Interviewer: The target is a Fur family transcriptional regulator from Mycobacteriaceae.

Its sequence is: MNAKQLRDQLLEVLTGASEPMSTTQARQAVTECCRRRGLPVVAEEVYHALVILARRGVVHRAADQPRRSAHWELTRRHVRRPAAG

The starting minibinder is: EEESEEGEEFLNRTFELGVENGDEDEKIGFFFWYIELVEKGDKKSLKKAKEFIKKNKKFVKKRVKELEEILKKHPNIPFASDLNKEIKIIKKLL

The predicted pose of the binder on its target:
């Protein structure tokens, strides 16, 4: 899984999440989704991907709680799911 | 990978907020982001990477060993080349 694929997978994971996810939770969720590849997901690359997505304005840190670890969620841009499921 | 001054500003803002209680993944990911910028010649990131290493030398050494073991077991992961380059930089700073 390359850097773009990791970013796309993180977006999919965050789209499906009902709550903001910590960096560890995001890594664990991507690892589950990519289980068929049998490759480890490296924490350093997950954080890097989240920061890139944040720079691009696609996600943001839910940083209203500075005493806890960073939690990530999709930025106000409307998680649009088609009516077709 | 595409980086911009906006990414540097984001990292600087995180430092301005002071000590964050990041999880282990967050802390090491933040450090490796600086190492990536060092690879690209960013002098501000070099200074901050050295400061991080001074404060967290045992943690950084432990994580480098863990990554080297992962790379031995999984030499074909897509990030292997990038991680090896970053590890080389980190070892020069240790």
């Amino acid at each position: 899984m390359n850097a773009k694929q990791l970013r796309d997978q993180l977006l999919e994971v965050l789209t499906g999440a009902s709550e903001p996810m910590s960096t560890t939770q995001a890594r664990q969720a991507v690892t589950e989704c990519c289980r068929r590849r049998g490759l480890p997901v490296v924490a350093e690359e997950v954080y890097h991907a989240l920061v890139i997505l944040a720079r691009r304005g696609v996600v943001h840190r839910a940083a209203d709680q500075p005493r806890r670890s960073a939690h990530w969620e999709l930025t106000r841009r409307h998680v649009r799911r088609p009516a077709a499921g | 990978e595409e980086e911009s001054e906006e990414g540097e500003e984001f990292l600087n803002r995180t430092f301005e907020l002071g000590v964050e209680n990041g999880d282990e993944d967050e802390k090491i990911g933040f450090f490796f982001w600086y190492i990536e910028l060092v690879e690209k010649g960013d002098k501000k990131s070099l200074k901050k990477a050295k400061e991080f290493i001074k404060k967290n030398k045992k943690f950084v050494k432990k994580r480098v060993k863990e990554l080297e073991e992962i790379l031995k077991k999984h030499p074909n992961i897509p990030f292997a080349s990038d991680l090896n380059k970053e590890i080389k930089i980190i070892k020069k700073l240790l």

Designer: All the structures and effects described here are computed predictions, and no experiment confirms them.

Interviewer: What does G7S do, in the loop ahead of the binder's first helix?

Designer: Predicted affinity rises, and Ser7 enters the parent sequence. Gly7 only grazes the target's Arg55, and serine has no lasting contact, so the benefit is probably indirect. Elsewhere, binder Phe15 settles against target Tyr47, and binder Glu26 gains a hydrogen bond to target Thr23.

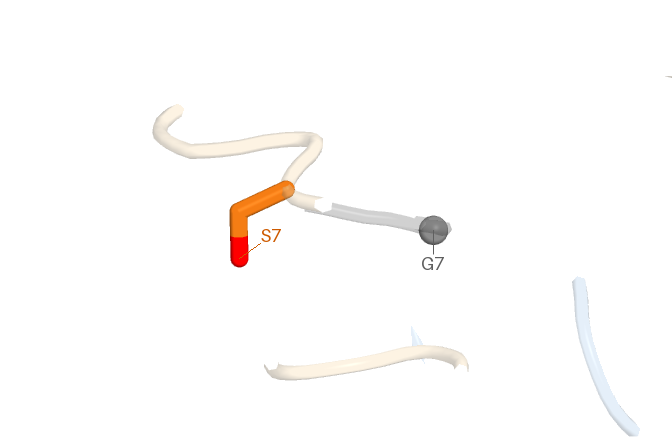
G7S is shown with the old residue gray and the new one orange; target residues, blue in close-ups, are too distant to appear here. Here and below, any dashes link polar atoms that lie close in one sampled model; the text follows the consensus of the predictions, so the two can differ.

Interviewer: And L67R, in helix 3?

Designer: It is expected to hurt badly, so Leu67 stays. Leucine rests against target Glu44, while arginine adds a salt bridge to it and reaches target Val42. However, binder Ile28 loses touch with that glutamate, and binder Asp23 and Asp25 lose packing on target Thr24 and Thr23. The new charge pair may come at the expense of the surrounding fit.

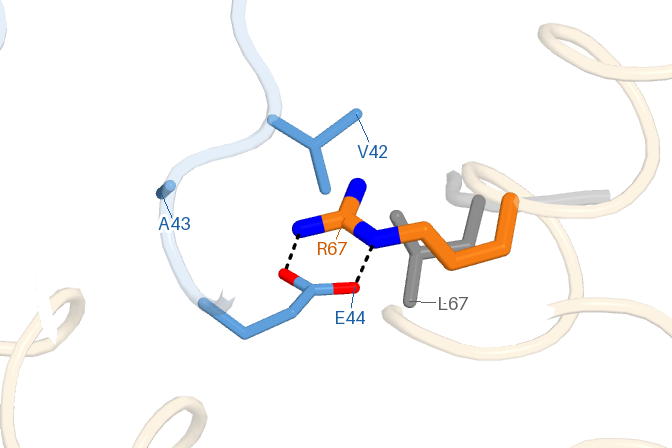
L67R is shown with target Val42, Ala43 and Glu44.

Interviewer: What about F32N, in helix 2?

Designer: Predicted affinity falls steeply. Phe32 lies against target Glu44, and with asparagine the binder has no reliable placement. A small polar side chain probably cannot replace the broad surface that the ring offers the glutamate's carbon chain.

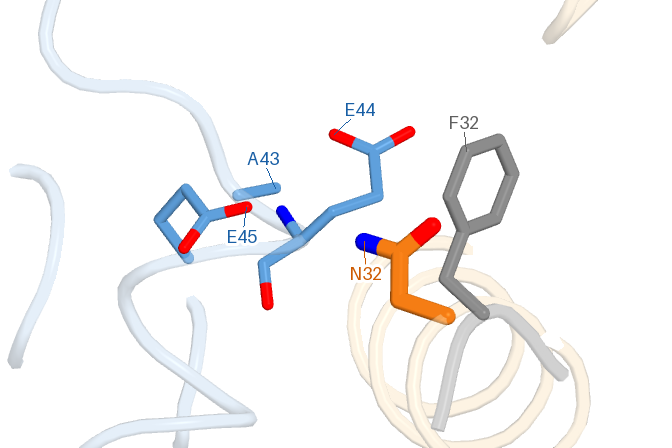
F32N is overlaid on the parent pose beside target Ala43, Glu44 and Glu45.

Interviewer: How does R63Q fare, in helix 3?

Designer: It brings a large drop in predicted affinity. Arg63 both leans on target Glu44 and forms a salt bridge with it. Glutamine is shorter and neutral, and the variant's position is uncertain, which suggests that charge, reach or both matter here.

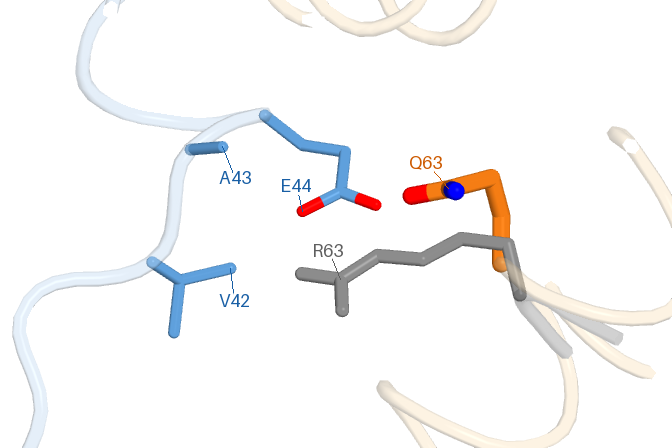
R63Q is overlaid on the parent pose near target Val42, Ala43 and Glu44.

Interviewer: What happens with N21M, in helix 1?

Designer: This swap is expected to hurt a great deal. Asn21 sits against the target's loop at Ser69 and Ala70, with a hydrogen bond between its backbone and that of Ala70. The methionine variant finds no convincing pose. It could make the same backbone bond, so the trouble may be a greasy side chain beside a polar loop.

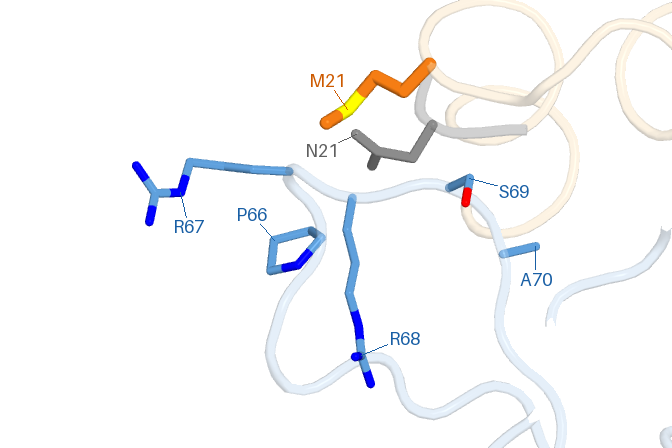
N21M is shown with the target loop from Pro66 to Ala70.

Interviewer: And D23N, in the loop after that helix?

Designer: Predicted affinity falls sharply. Asp23 hydrogen-bonds to target Ser22 and Thr24, and to the target backbone at Thr23 and Thr24. Asparagine is almost the same shape, yet leaves the pose unresolved. A negative charge often suits the exposed backbone NH groups at the start of a helix, which may be its role here.

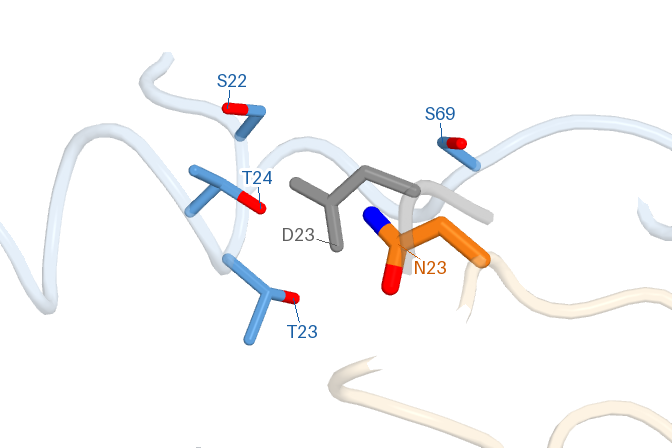
D23N is shown with target Ser22, Thr23, Thr24 and Ser69.

Interviewer: What if E3D, in the opening loop, comes with E26P, in helix 2?

Designer: Together they are expected to hurt severely, and neither is kept. In the parent sequence, Glu3 forms a salt bridge with target Arg55. Glu26 forms one with target Arg61, hydrogen-bonds to target Thr23 and touches target Tyr47. The variant cannot be placed with confidence. Proline removes a charge and may distort the helix, but the swaps' effects cannot be separated.

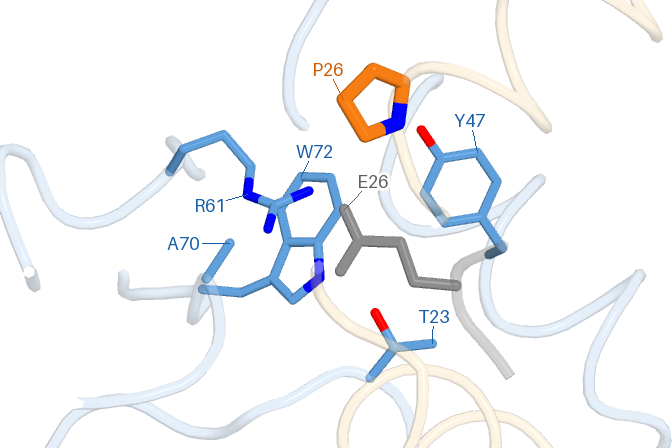
E26P is overlaid on the parent pose among target Thr23, Tyr47, Arg61, Ala70 and Trp72.

Interviewer: What does F30A do, further along helix 2?

Designer: It is expected to help, and Ala30 joins the parent sequence. Phe30 presses on target Tyr47, which alanine only brushes. Binder Thr14 and Phe15 gain contacts with target Val51 and His48, though binder Asp23 and Asp25 give up some of theirs. Removing the ring may let helix 1 settle closer.

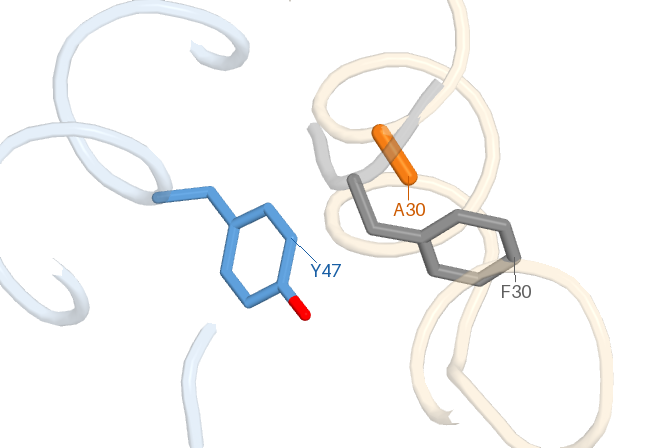
F30A is shown beside target Tyr47.

Interviewer: And F15L, in helix 1?

Designer: Predicted affinity rises, so Leu15 is carried forward. Phenylalanine touches target Tyr47, His48 and Val51, whereas leucine keeps only Tyr47. Binder Asp23 and Asp25 regain hydrogen bonds to target Ser22 and Thr24, while binder Asn21 loses its contacts with target Pro66 and Arg67. The smaller side chain perhaps lets the aspartates seat better.

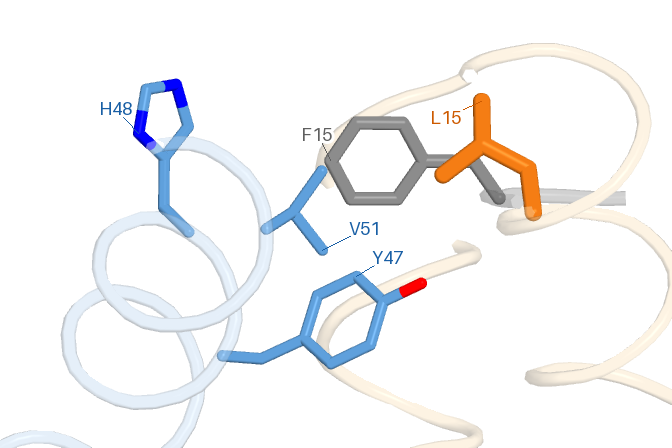
F15L is shown with target Tyr47, His48 and Val51.

Interviewer: How about G29D, in helix 2?

Designer: Predicted affinity falls a long way. Gly29 lies just within reach of target Glu44 and Tyr47, and no dependable pose emerges with aspartate. There may be too little room for a side chain, and a negative one could also repel that glutamate.

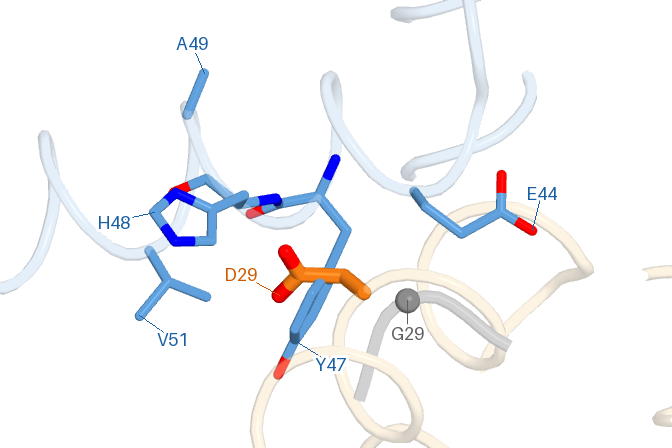
G29D is overlaid on the parent pose near target Glu44, Tyr47, His48 and Val51.

Interviewer: What comes of D25Y and E26W together, in the same helix?

Designer: The pair is expected to hurt greatly. Binder Asp25 nestles among target Thr23, Thr24, Arg27 and Ala43, with a hydrogen bond to Thr24 and a salt bridge to Arg27, while binder Glu26 pairs with target Arg61. The aromatic variant has no trustworthy placement. Lost charge and added bulk are both plausible causes, and neither swap can be blamed alone.

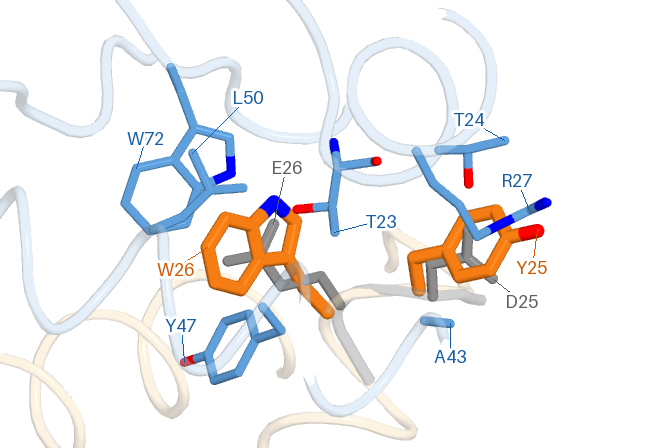
D25Y and E26W are overlaid on the parent pose with target residues including Thr23, Thr24, Arg27 and Tyr47.

Interviewer: Back in helix 1, what does N21E do?

Designer: Predicted affinity is about level, and the parent sequence keeps Asn21. Its backbone hydrogen bond with target Ser69 gives way to glancing contact with Ser69 and Ala70, while binder Phe79 picks up target Asn2. Since glutamate is tolerated and methionine is not, polarity may matter more than that particular bond, although the two variants have different parent sequences.

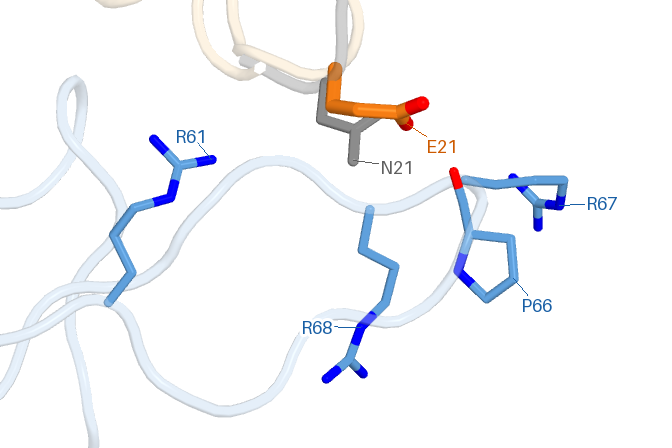
N21E is shown with target Arg61, Pro66, Arg67 and Arg68.

Interviewer: And L15T, also in helix 1?

Designer: That is expected to hurt, so leucine stays. Leu15 rests on target Tyr47, which the shorter, more polar threonine hardly reaches. Taken with the phenylalanine result, this suggests a preference for a medium-sized hydrophobic side chain.

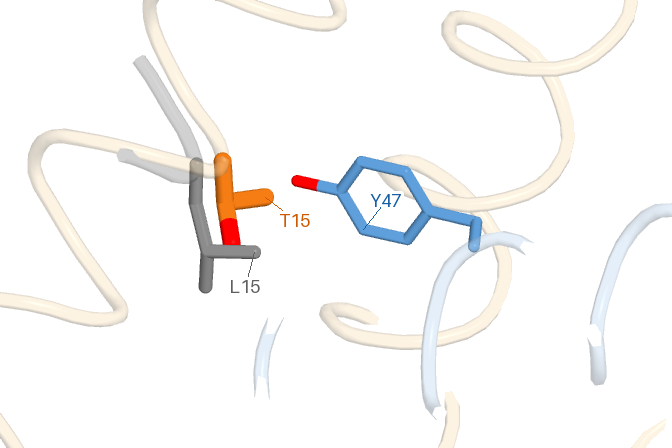
L15T is shown beside target Tyr47.

Interviewer: What about E26V on its own, in helix 2?

Designer: Predicted affinity falls heavily. Valine preserves the packing against target Thr23 and Tyr47, but cannot form the salt bridge to target Arg61. Binder Asp23 also loses hydrogen bonds to target Ser22 and the Thr24 backbone. Packing alone seems insufficient, and the glutamate may help hold the neighboring polar contacts in place.

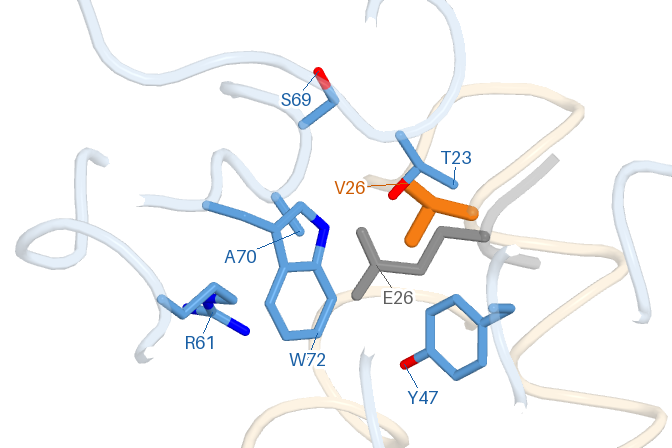
E26V is shown with target residues including Thr23, Tyr47 and Arg61.

Interviewer: How do E1P, at the binder's tip, and L11I, in helix 1, fare together?

Designer: They are expected to help, and both enter the parent sequence. Position 1 has no stable contact either way. Leu11 skims target Val51, and isoleucine skims target Arg55 as well, while binder Leu83 gains contact with target Val42. These small changes do not clearly explain the gain or show which swap provides it.

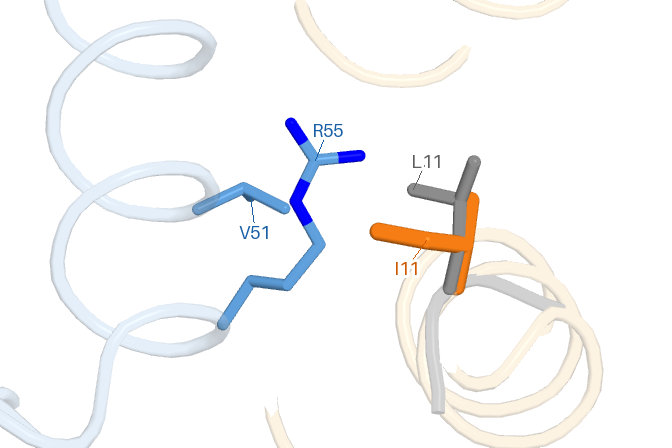
L11I is shown with target Val51 and Arg55.

Interviewer: What does G29F do in helix 2?

Designer: It causes a steep fall in predicted affinity. Where glycine lightly touches target Glu44 and Tyr47, the ring lies against target Tyr47 and Trp72, and the binder shifts. Its Asp25 and Glu26 come away from target Thr23, and its Asp23 loses the hydrogen bond to the target's Thr24 backbone. With aspartate also disfavored, limited space is the likely common cause.

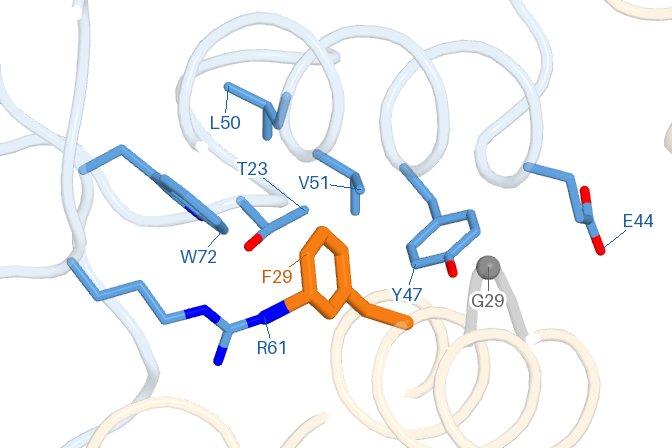
G29F is shown with target residues including Thr23, Glu44, Tyr47 and Trp72.

Interviewer: And A30Y, next door?

Designer: It is expected to hurt considerably. In the current parent sequence, Ala30 already sits against target Tyr47. Tyrosine does too, but binder Phe10 loses target Ala54 and Arg55, and binder Thr14 loses target Val51. The ring appears to prop helix 1 away from the target.

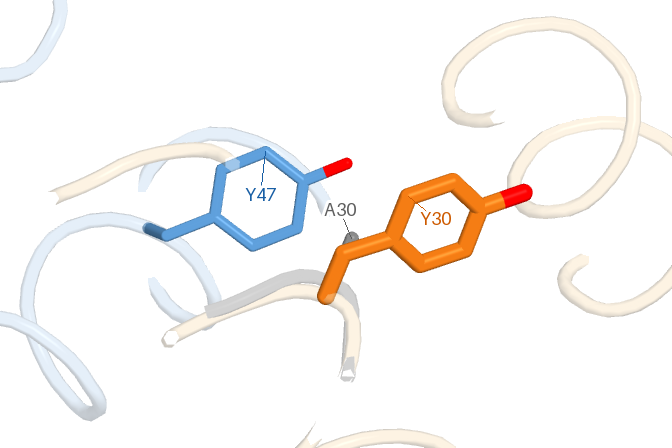
A30Y is shown beside target Tyr47.

Interviewer: What about A30M at the same position?

Designer: Predicted affinity again falls sharply, and Ala30 stays. Methionine keeps the contact with target Tyr47, but binder Thr14, Glu26 and Leu83 part from target Val51, Thr23 and Val42, respectively. Phenylalanine, tyrosine and methionine all trail alanine, which points to size as the problem.

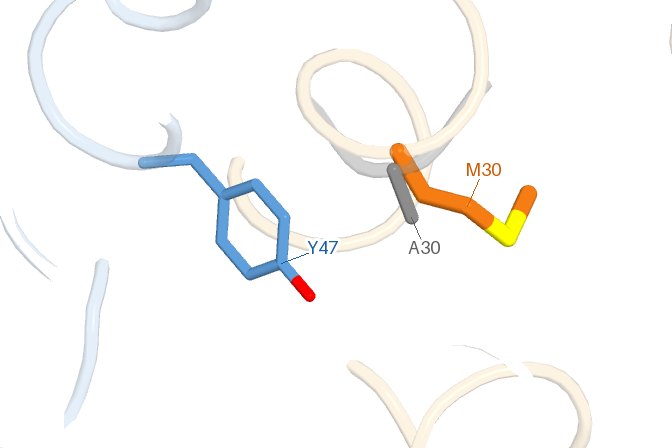
A30M is shown beside target Tyr47.

Interviewer: Which variant comes out best overall?

Designer: The one carrying E1P, G7S, L11I, F15L and F30A. Its predicted affinity is far above that of the start, and its interface is modelled with confidence.

Its sequence is: PEESEESEEFINRTLELGVENGDEDEKIGAFFWYIELVEKGDKKSLKKAKEFIKKNKKFVKKRVKELEEILKKHPNIPFASDLNKEIKIIKKLL

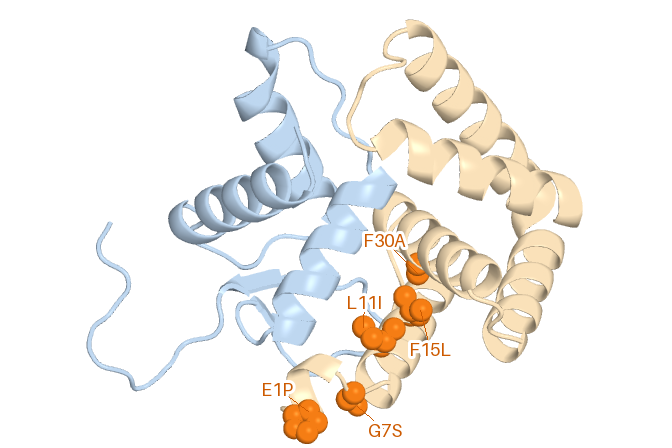
The whole final complex is shown with the target pale blue, the binder pale orange and the side chains that differ from the start as orange spheres.

Interviewer: So what does this target want from a binder?

Designer: The predictions favor an acidic patch on the binder, with Asp23 hydrogen-bonding around target Thr24, Asp25 facing target Arg27 and Glu26 facing target Arg61. Single swaps support Asp23 and Glu26, while Asp25 changes only as part of a pair. Around target Glu44, they favor the binder's aromatic Phe32, positive Arg63 and hydrophobic Leu67.

Near target Tyr47, modest size does best: glycine at binder position 29, alanine at 30 and leucine at 15. Binder position 21 appears to prefer a polar side chain. The binder's Phe10, Trp33 and Phe79 also line the modelled interface, though no variant tests them.

The changes to avoid, on these predictions, are neutralizing the acidic patch or Arg63, replacing Phe32 or Leu15 with small polar residues, and adding bulk at 29 or 30. Even a new salt bridge or aromatic contact can lower predicted affinity when contacts elsewhere are lost along with it.